The target is a glutaredoxin from the Vibrionaceae, a member of a family of small thiol redox proteins. The binder is a nanobody, with residues numbered sequentially along the chain rather than by an antibody scheme.

Target sequence: MKRITLYMGPRCPHCEAAKAYLDKKGLRYRVVDTATPKGKKLLAATGSRGVPVICIGDTTLRGFSPKAVEKALKGE

Starting nanobody: QVQLQESGGGLVQPGGSLRLSCAASGSTSGIYLMGWYRQAPGKQRELVAAITIRGSTDYADSVKGRFTISRDNAKNTVYLQMNSLKPEDTAVYYCTAFDVDDGEYYWGQGTQVTVSS

Modelled complex:
């Protein structure tokens, strides 16, 4: 099973939707809180300007797209 | 399946107000996120505002303080109150909904908002 990391922050409806989707699918994931100094630096290291960011294995997804998540899980 | 029906667009003078509505119908029990995107001619579609079933909201910087998103969960309807309208707000506004049960985003057909200078 590929490792999933969700970068999320406060007042982020799309982050909440991504989290709800992952929960509904029964997937394990780690949350990085980008409101903290460490989380902000980790987000910057992904090359992204904002949240959500979803890392699945070696794939970095900017924004929440269920289709992109499914594609990354299947072997991309 | 979810169907989205937008209403409330039109022509308005700068400084004026409009209220957009979008009603969801069909299999609506899984709708988690609703929102509004807009697309002006020659530009990419951009997020305007979004709201979750729990009431968490976000806004594009360009509309903060002027636009307010709200939703009536019992009616599966989202609203966008648009105040202090500017010519740069002219665009087609699209209602969106994300259903967590089927993992699908749904889009309305769009409603034109025109702010004449």
């Amino acid at each position: 099973m590929k490792r999933i990391t969700l970068y999320m922050g406060p007042r982020c409806p799309h982050c909440e939707a991504a989290k709800a989707y992952l929960d509904k699918k029964g997937l394990r994931y780690r949350v990085v809180d980008t409101a903290t100094p460490k989380g902000k630096k980790l987000l910057a290291a992904t090359g992204s300007r904002g949240v959500p960011v979803i890392c699945i294995g070696d794939t970095t997804l900017r924004g929440f797209s269920p289709k992109a998540v499914e594609k990354a899980l299947k072997g991309e | 399946q979810v169907q989205l029906q937008e209403s409330g667009g039109g022509l308005v003078q700068p400084g004026g107000s409009l209220r957009l509505s979008c009603a969801a119908s069909g299999s609506t029990s899984g709708i988690y996120l609703m929102g509004w995107y807009r697309q002006a001619p020659g530009k990419q579609r951009e997020l305007v505002a979004a709201i979750t079933i729990r009431g968490s909201t976000d806004y594009a910087d360009s509309v903060k303080g002027r636009f307010t998103i709200s939703r009536d969960n019992a009616k599966n309807t989202v609203y966008l109150q648009m105040n202090s309208l500017k010519p740069e707000d002219t665009a087609v506004y699209y209602c969106t909904a994300f259903d967590v049960d089927d993992g699908e985003y749904y889009w309305g057909q769009g409603t034109q908002v025109t702010v004449s200078s």

The site is mostly helical. The target's helices supply Pro13, His14, Glu16, Ala17, Ala20, Tyr21, Lys24, Pro66 and Lys67, and its loops add Arg11, Cys12 and Phe64. The nanobody meets this surface with its three binding loops, CDR1, CDR2 and CDR3, and part of its framework.

All structures and outcomes here come from computation, and none has been measured. Each mutant carries one swap and is compared with the parent, the best design up to that point.

## Ser56Arg in CDR2

Ser56Arg is predicted to weaken binding. In the parent, the nanobody's Ser56 hydrogen-bonds to the target's Glu16. Arginine packs against that glutamate and forms a salt bridge with it, while the nanobody's Tyr32 gains a hydrogen bond to it as well. These contacts look favorable and do not explain the result. One possibility is that ordering and partly desolvating a long, charged side chain costs more than the bridge repays.

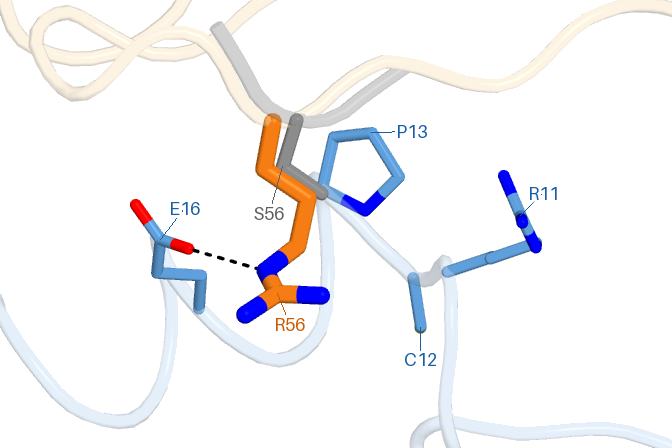
Ser56Arg, with the old side chain in gray, the new one in orange, and the target's Arg11, Cys12, Pro13 and Glu16 in blue. Dashes in these pictures mark polar contacts in a single prediction; the description keeps to bonds found in a majority of the models.

## Tyr32Asn in CDR1

The Tyr32Asn mutant is predicted to bind worse. The nanobody's tyrosine lies across Glu16, Ala17 and Ala20 of the target, whereas asparagine only grazes the alanines. Elsewhere, the nanobody's Leu47 loses its packing on the target's His14, and its Ala50 loses Pro13. Alanines leave a low, nonpolar stretch on a helix, which a short amide is probably ill suited to cover.

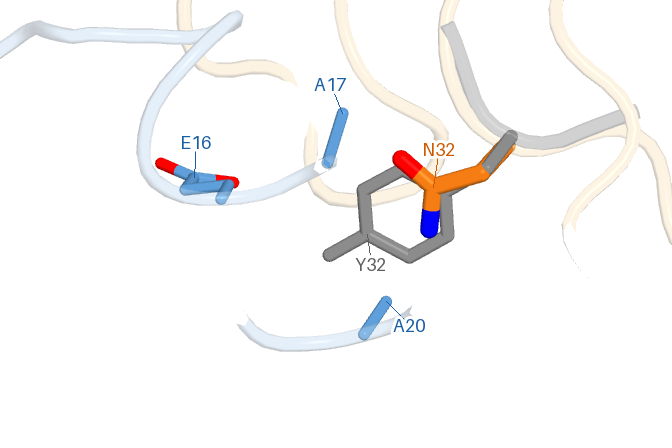
Tyr32Asn beside the target's Glu16, Ala17 and Ala20.

## Val100Asp in CDR3

Swapping in aspartate, Val100Asp, is predicted to diminish binding. The nanobody's valine rests on the target's Ala20. Aspartate keeps that contact and also reaches the target's Lys24, packing against it and forming a salt bridge. The lysine already pairs with the nanobody's Asp101, however, so another acid may add little while putting charge against a nonpolar alanine.

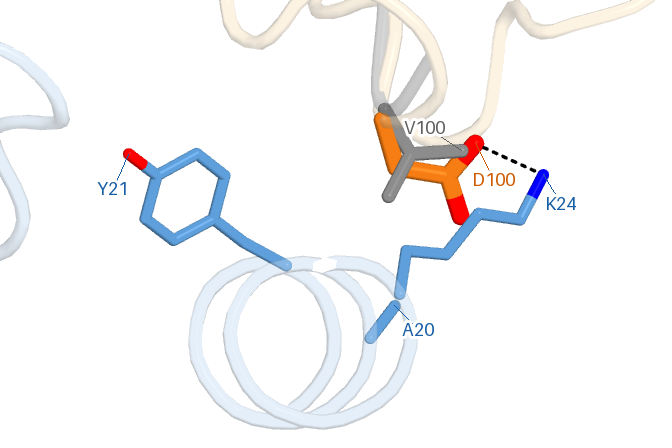
Val100Asp near Ala20, Tyr21 and Lys24 of the target.

## Leu33Asn in CDR1

Leu33Asn is predicted to weaken binding sharply. In the parent, the nanobody's leucine sits against the target's Pro13, His14 and Ala17. The mutant yields no reliable model of the complex, so its contacts are unknown. Asparagine resembles leucine in shape but is polar, which suggests that this spot depends on a hydrophobic side chain.

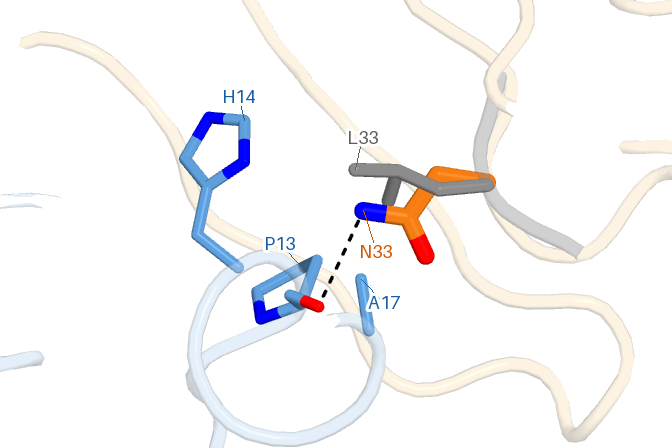
Leu33Asn with the target's Pro13, His14 and Ala17.

## Ile51Pro in CDR2

With Ile51Pro, the nanobody is predicted to bind far worse. Its Ile51 has no consistent contact with the target, yet the mutant cannot be placed with confidence. The likely cause lies within the nanobody. Proline restricts the backbone and removes an amide hydrogen, so it could distort the segment that presents Ala50 and Thr52 to the target's Pro13.

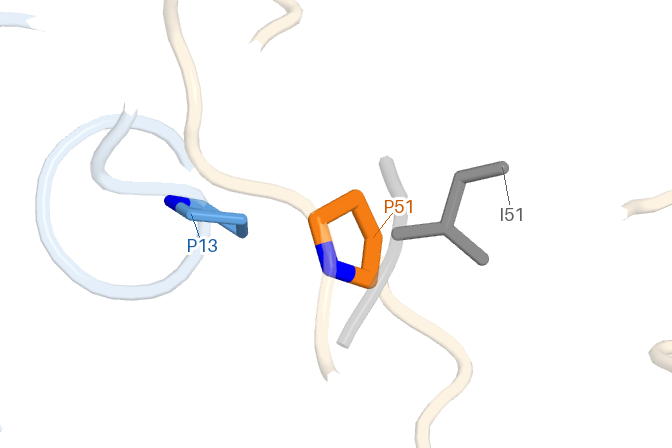
Ile51Pro, laid onto the parent's pose, near the target's Pro13.

## Leu33Ile in CDR1

Leu33Ile is predicted to diminish binding. Isoleucine keeps the leucine's packing on the target's Pro13 and His14 but gives up Ala17. Other contacts shift too. The nanobody's Tyr32 and Arg54 gain a hydrogen bond and packing, respectively, with the target's Glu16, and its Val100 reaches Ala17. Meanwhile its Leu47, Ala50 and Phe98 lose the target's His14, Pro13 and Tyr21, respectively. Branching closer to the backbone apparently alters how the nanobody sits, so shape seems to matter here along with hydrophobicity.

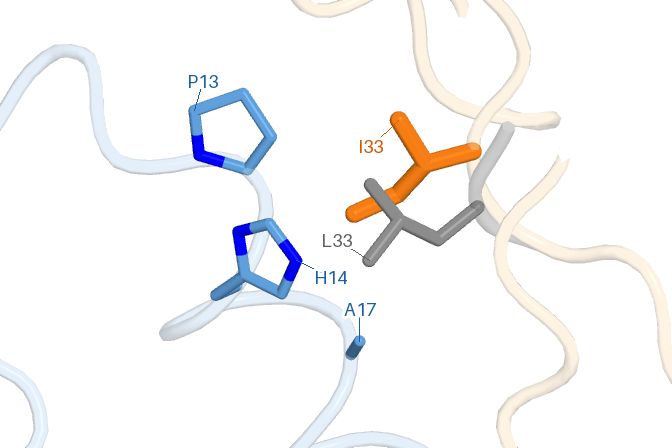
Leu33Ile against Pro13, His14 and Ala17 of the target.

## Tyr32Asp in CDR1

The Tyr32Asp swap is predicted to weaken binding. Where the nanobody's tyrosine covers the target's Glu16, Ala17 and Ala20, aspartate merely brushes the alanines. Its negative charge may be unwelcome near the glutamate, but neutral asparagine also falls short, so loss of the ring's packing is the simpler explanation.

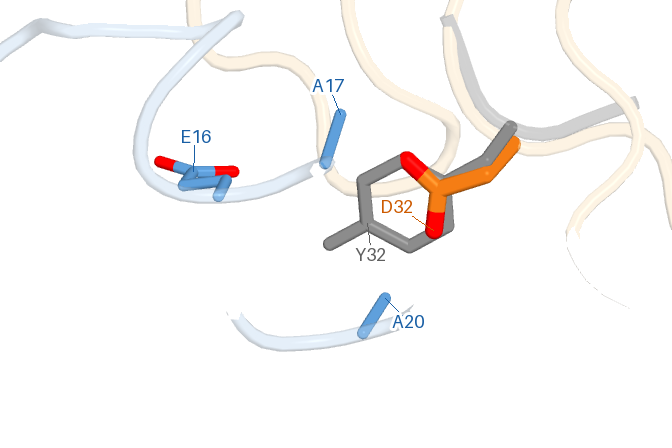
Tyr32Asp alongside the target's Glu16, Ala17 and Ala20.

## Ser56Asp in CDR2

Ser56Asp gives a mutant that is predicted to bind worse. The serine's hydrogen bond to the target's Glu16 is replaced by a close approach of like charges, and the nanobody's Thr52 also loses its hydrogen bond to that glutamate. Repulsion probably contributes. Since arginine does not help either, the position seems to prefer a small, neutral donor to a charge of either sign.

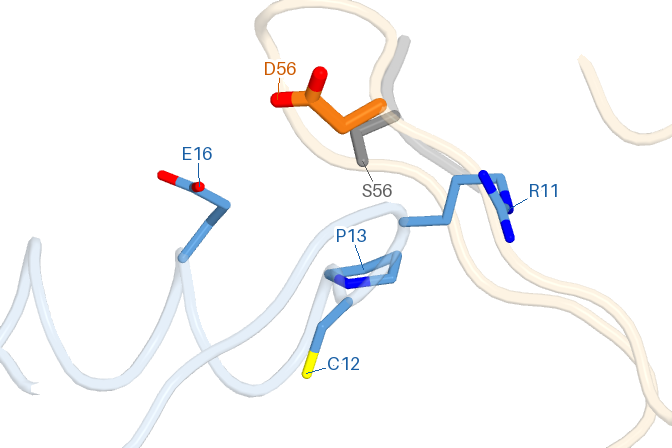
Ser56Asp with the target's Arg11, Cys12, Pro13 and Glu16.

## Tyr105Phe in CDR3

Tyr105Phe is predicted to strengthen binding. Before and after the swap, the nanobody's ring packs against the target's Phe64 and Pro66, so the contacts alone do not show the source of the gain. Both partners are nonpolar, and the tyrosine hydroxyl makes no hydrogen bond to the target. Removing it plausibly spares the cost of stripping water from a polar group. This mutant becomes the parent, and Phe105 is carried forward.

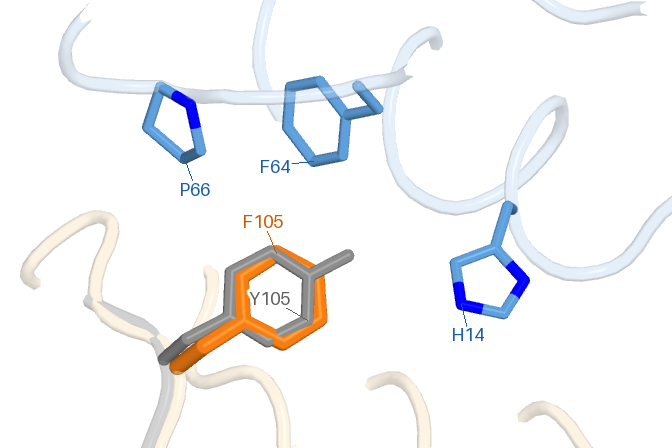
Tyr105Phe near the target's His14, Phe64 and Pro66.

## Tyr32Thr in CDR1

On the Phe105 parent, Tyr32Thr is predicted to diminish binding. The tyrosine's packing on the target's Glu16, Ala17 and Ala20 disappears, and threonine finds no lasting contact to replace it. Like asparagine and aspartate, it appears too short to span the gap to the helix.

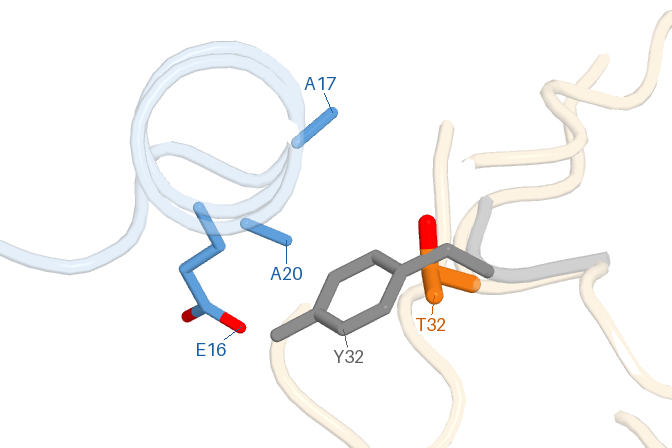
Tyr32Thr facing Glu16, Ala17 and Ala20 of the target.

## Phe98Trp in CDR3

The Phe98Trp mutant is predicted to bind worse. The nanobody's phenylalanine sits among the target's Ala17, Tyr21, Phe64 and Pro66, a largely hydrophobic cluster drawn from distant parts of the sequence. Tryptophan touches the same residues, so no lost contact accounts for the decline. Its larger ring, with a polar NH, may simply fit the space less well.

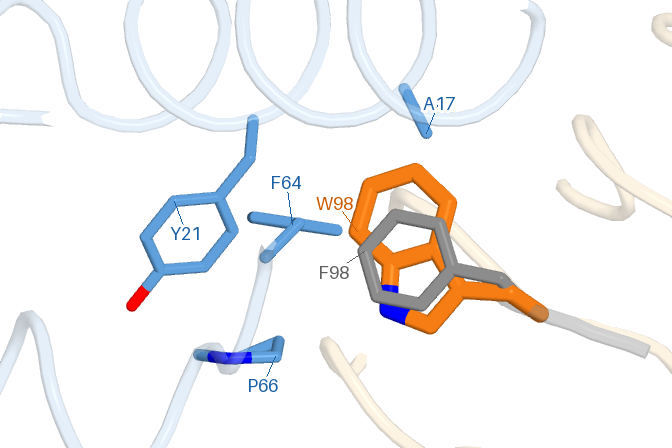
Phe98Trp among the target's Ala17, Tyr21, Phe64 and Pro66.

## Phe98Lys in CDR3

Phe98Lys is predicted to diminish binding greatly. The parent's ring packs on Ala17, Tyr21, Phe64 and Pro66 of the target, but with lysine no dependable binding pose emerges. A flexible chain ending in a charge is a poor substitute for a flat, nonpolar ring, and this cluster offers no acid to pair with it. The size of the loss suggests that Phe98 anchors the interface.

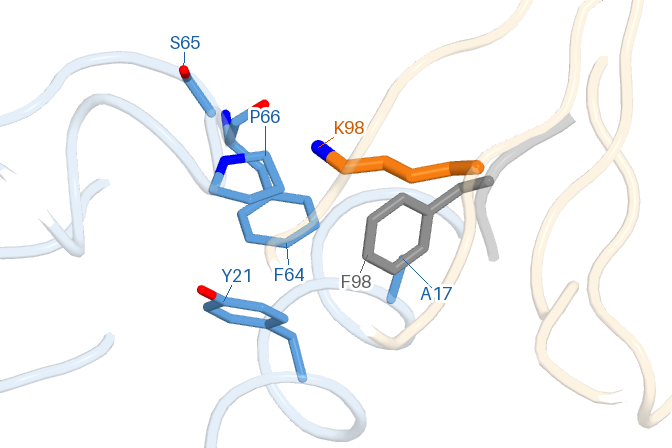
Phe98Lys, laid onto the parent's pose, with the target's Ala17, Tyr21, Phe64, Ser65 and Pro66.

## Leu33Arg in CDR1

The nanobody carrying Leu33Arg is predicted to bind much worse. Again the complex cannot be modelled with confidence. Arginine would bring bulk and charge to the place where leucine meets the target's Pro13, His14 and Ala17. Asparagine and arginine both cause large losses and isoleucine a milder one, consistent with a close-fitting hydrophobic site.

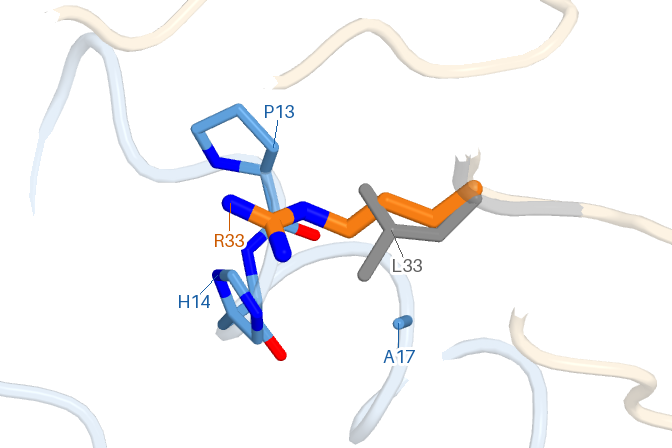
Leu33Arg, placed on the parent's pose, beside the target's Pro13, His14 and Ala17.

## Tyr32Phe in CDR1

Tyr32Phe is predicted to boost binding. Phenylalanine packs on the target's Glu16, Ala17 and Ala20 just as tyrosine does, so the gain is not evident from the contacts. The ring seems to do the useful work, while the hydroxyl, which has no hydrogen bond to the target in the parent, may be a burden near the alanines. This mutant becomes the parent, carrying both Phe32 and Phe105.

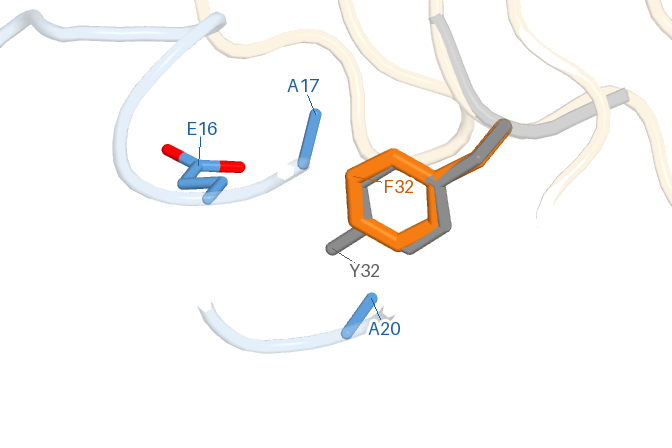
Tyr32Phe over the target's Glu16, Ala17 and Ala20.

## Phe32Val in CDR1

Phe32Val is predicted to weaken binding. Valine retains the phenylalanine's contact with the target's Ala17 but reaches neither Glu16 nor Ala20. The nanobody's Asp101 also stops packing against the target's Lys24. Being nonpolar is apparently not enough at this position when the side chain covers so little of the helix.

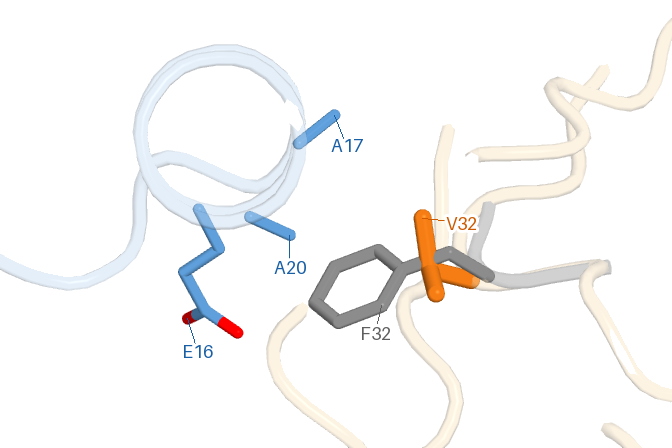
Phe32Val next to the target's Glu16, Ala17 and Ala20.

## Phe98Tyr in CDR3

Adding a hydroxyl through Phe98Tyr is predicted to diminish binding. Tyrosine keeps the packing on the target's Ala17, Tyr21, Phe64 and Pro66, leaving no change in contacts to explain the result. The hydroxyl gains no hydrogen bond to the target and may be costly to accommodate. Tryptophan, lysine and tyrosine all bring a polar group into this cluster, and all rank below phenylalanine.

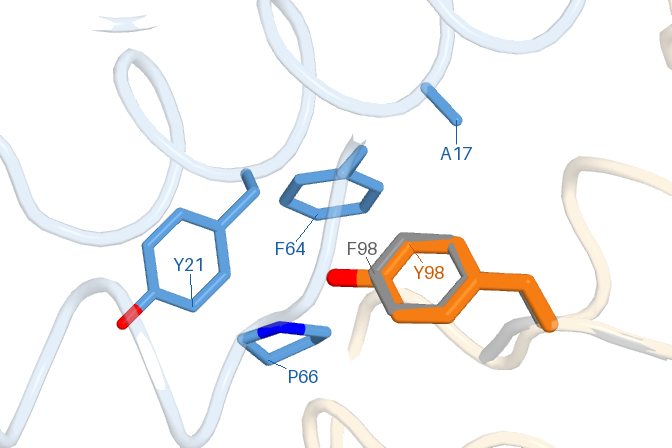
Phe98Tyr amid Ala17, Tyr21, Phe64 and Pro66 of the target.

## Phe32Leu in CDR1

The Phe32Leu mutant is predicted to bind worse. Although larger than valine, leucine likewise holds only the target's Ala17 and lets go of Glu16 and Ala20. The nanobody's Asp101 again loses its packing on the target's Lys24. Of the side chains tried here, only the aromatic ones span this stretch of helix, which points to a need for a broad, flat face.

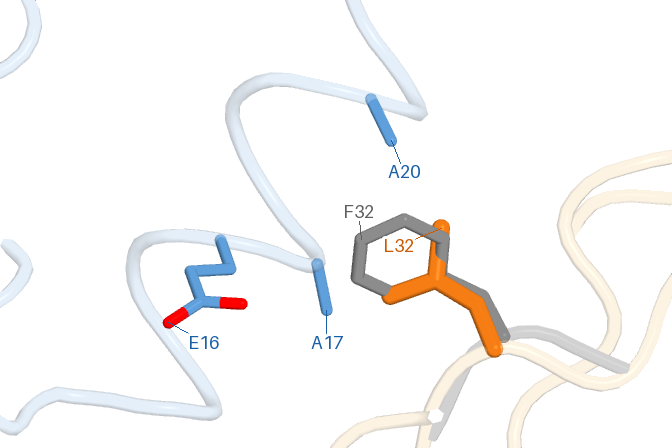
Phe32Leu with the target's Glu16, Ala17 and Ala20.

## Arg54Tyr in CDR2

Arg54Tyr is predicted to leave binding essentially unchanged. Arginine and tyrosine alike only skim the target's Glu16. Because the positive charge can go without evident cost, this nanobody position probably lies at the margin of the interface. The parent keeps Arg54.

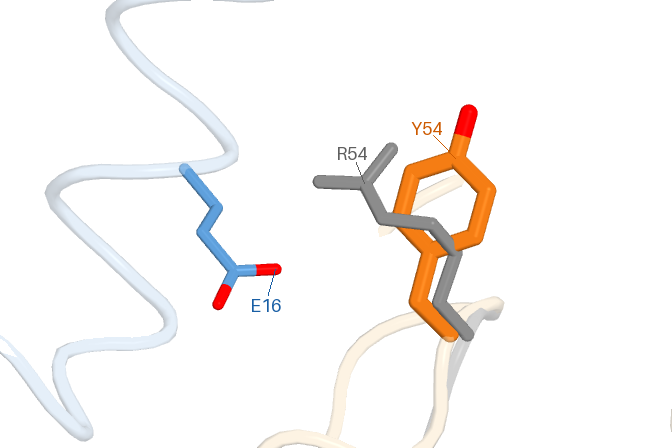
Arg54Tyr near the target's Glu16.

## Gly103Leu in CDR3

With Gly103Leu, predicted binding stays about the same. The nanobody's glycine makes only glancing contact with the target's Tyr21 and Pro66, whereas leucine packs on Tyr21, Lys24 and Lys25. In exchange, the nanobody's Leu33, Phe98 and Val100 lose their packing on the target's Ala17, Pro66 and Ala20, respectively. Gains at the rim seem to be offset by losses nearer the center, and the swap is not kept.

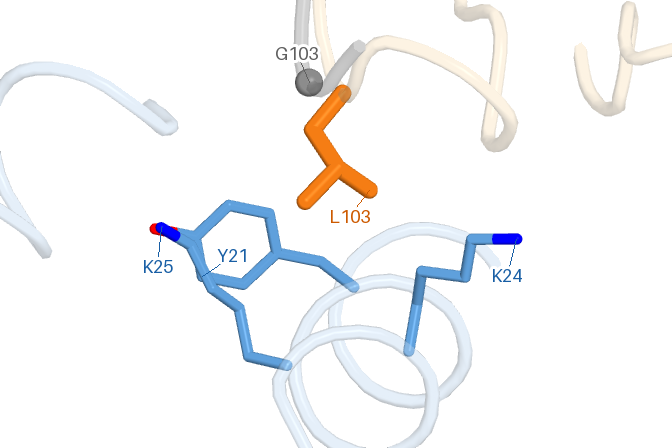
Gly103Leu beside the target's Tyr21, Lys24 and Lys25.

## The resulting design

The best design combines Tyr32Phe and Tyr105Phe. It is predicted to bind far better than the starting nanobody, and its interface is modelled with confidence.

Final nanobody: QVQLQESGGGLVQPGGSLRLSCAASGSTSGIFLMGWYRQAPGKQRELVAAITIRGSTDYADSVKGRFTISRDNAKNTVYLQMNSLKPEDTAVYYCTAFDVDDGEFYWGQGTQVTVSS

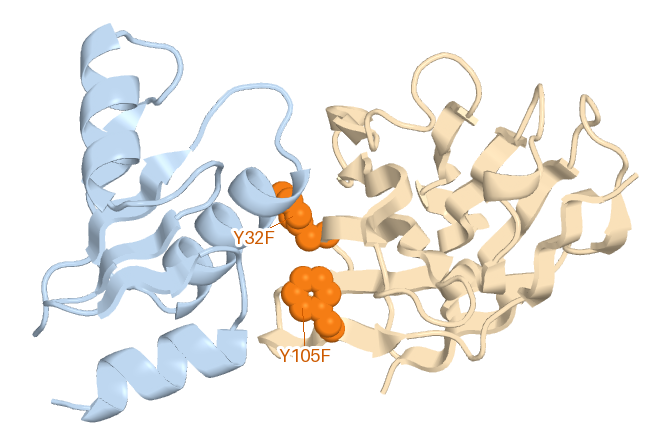
The whole final complex, with the target in pale blue, the nanobody in pale orange, and the side chains that differ from the start as orange spheres.

## What this target wants from a binder

The predictions favor closely fitted, nonpolar side chains over the center of the site. Nanobody positions 33 and 98 are especially sensitive. Leucine is preferred at 33, against the target's Pro13, His14 and Ala17, and phenylalanine at 98, among Ala17, Tyr21, Phe64 and Pro66. Phenylalanine is also favored over tyrosine at nanobody position 32, across the target's Glu16, Ala17 and Ala20, and at 105, against Phe64 and Pro66. Valine at 100 suits the target's Ala20 better than aspartate does.

Around this core, the best model retains its polar contacts. The nanobody's Thr52 and Ser56 hydrogen-bond to the target's Glu16, its framework Tyr37 hydrogen-bonds to His14, and its Asp101 forms a salt bridge with Lys24. Of these, only Ser56 is varied, and the small, neutral donor comes out ahead. Nanobody positions 54 and 103 each tolerate the swap tried, without benefit.

The predictions argue against polar or charged side chains at nanobody positions 33 and 98, nonaromatic ones at 32, either charge at 56, and proline at 51. They also caution against judging a swap by its new contacts, since both swaps that add a salt bridge are predicted to weaken binding, while both that remove a tyrosine hydroxyl and keep the ring are predicted to strengthen it.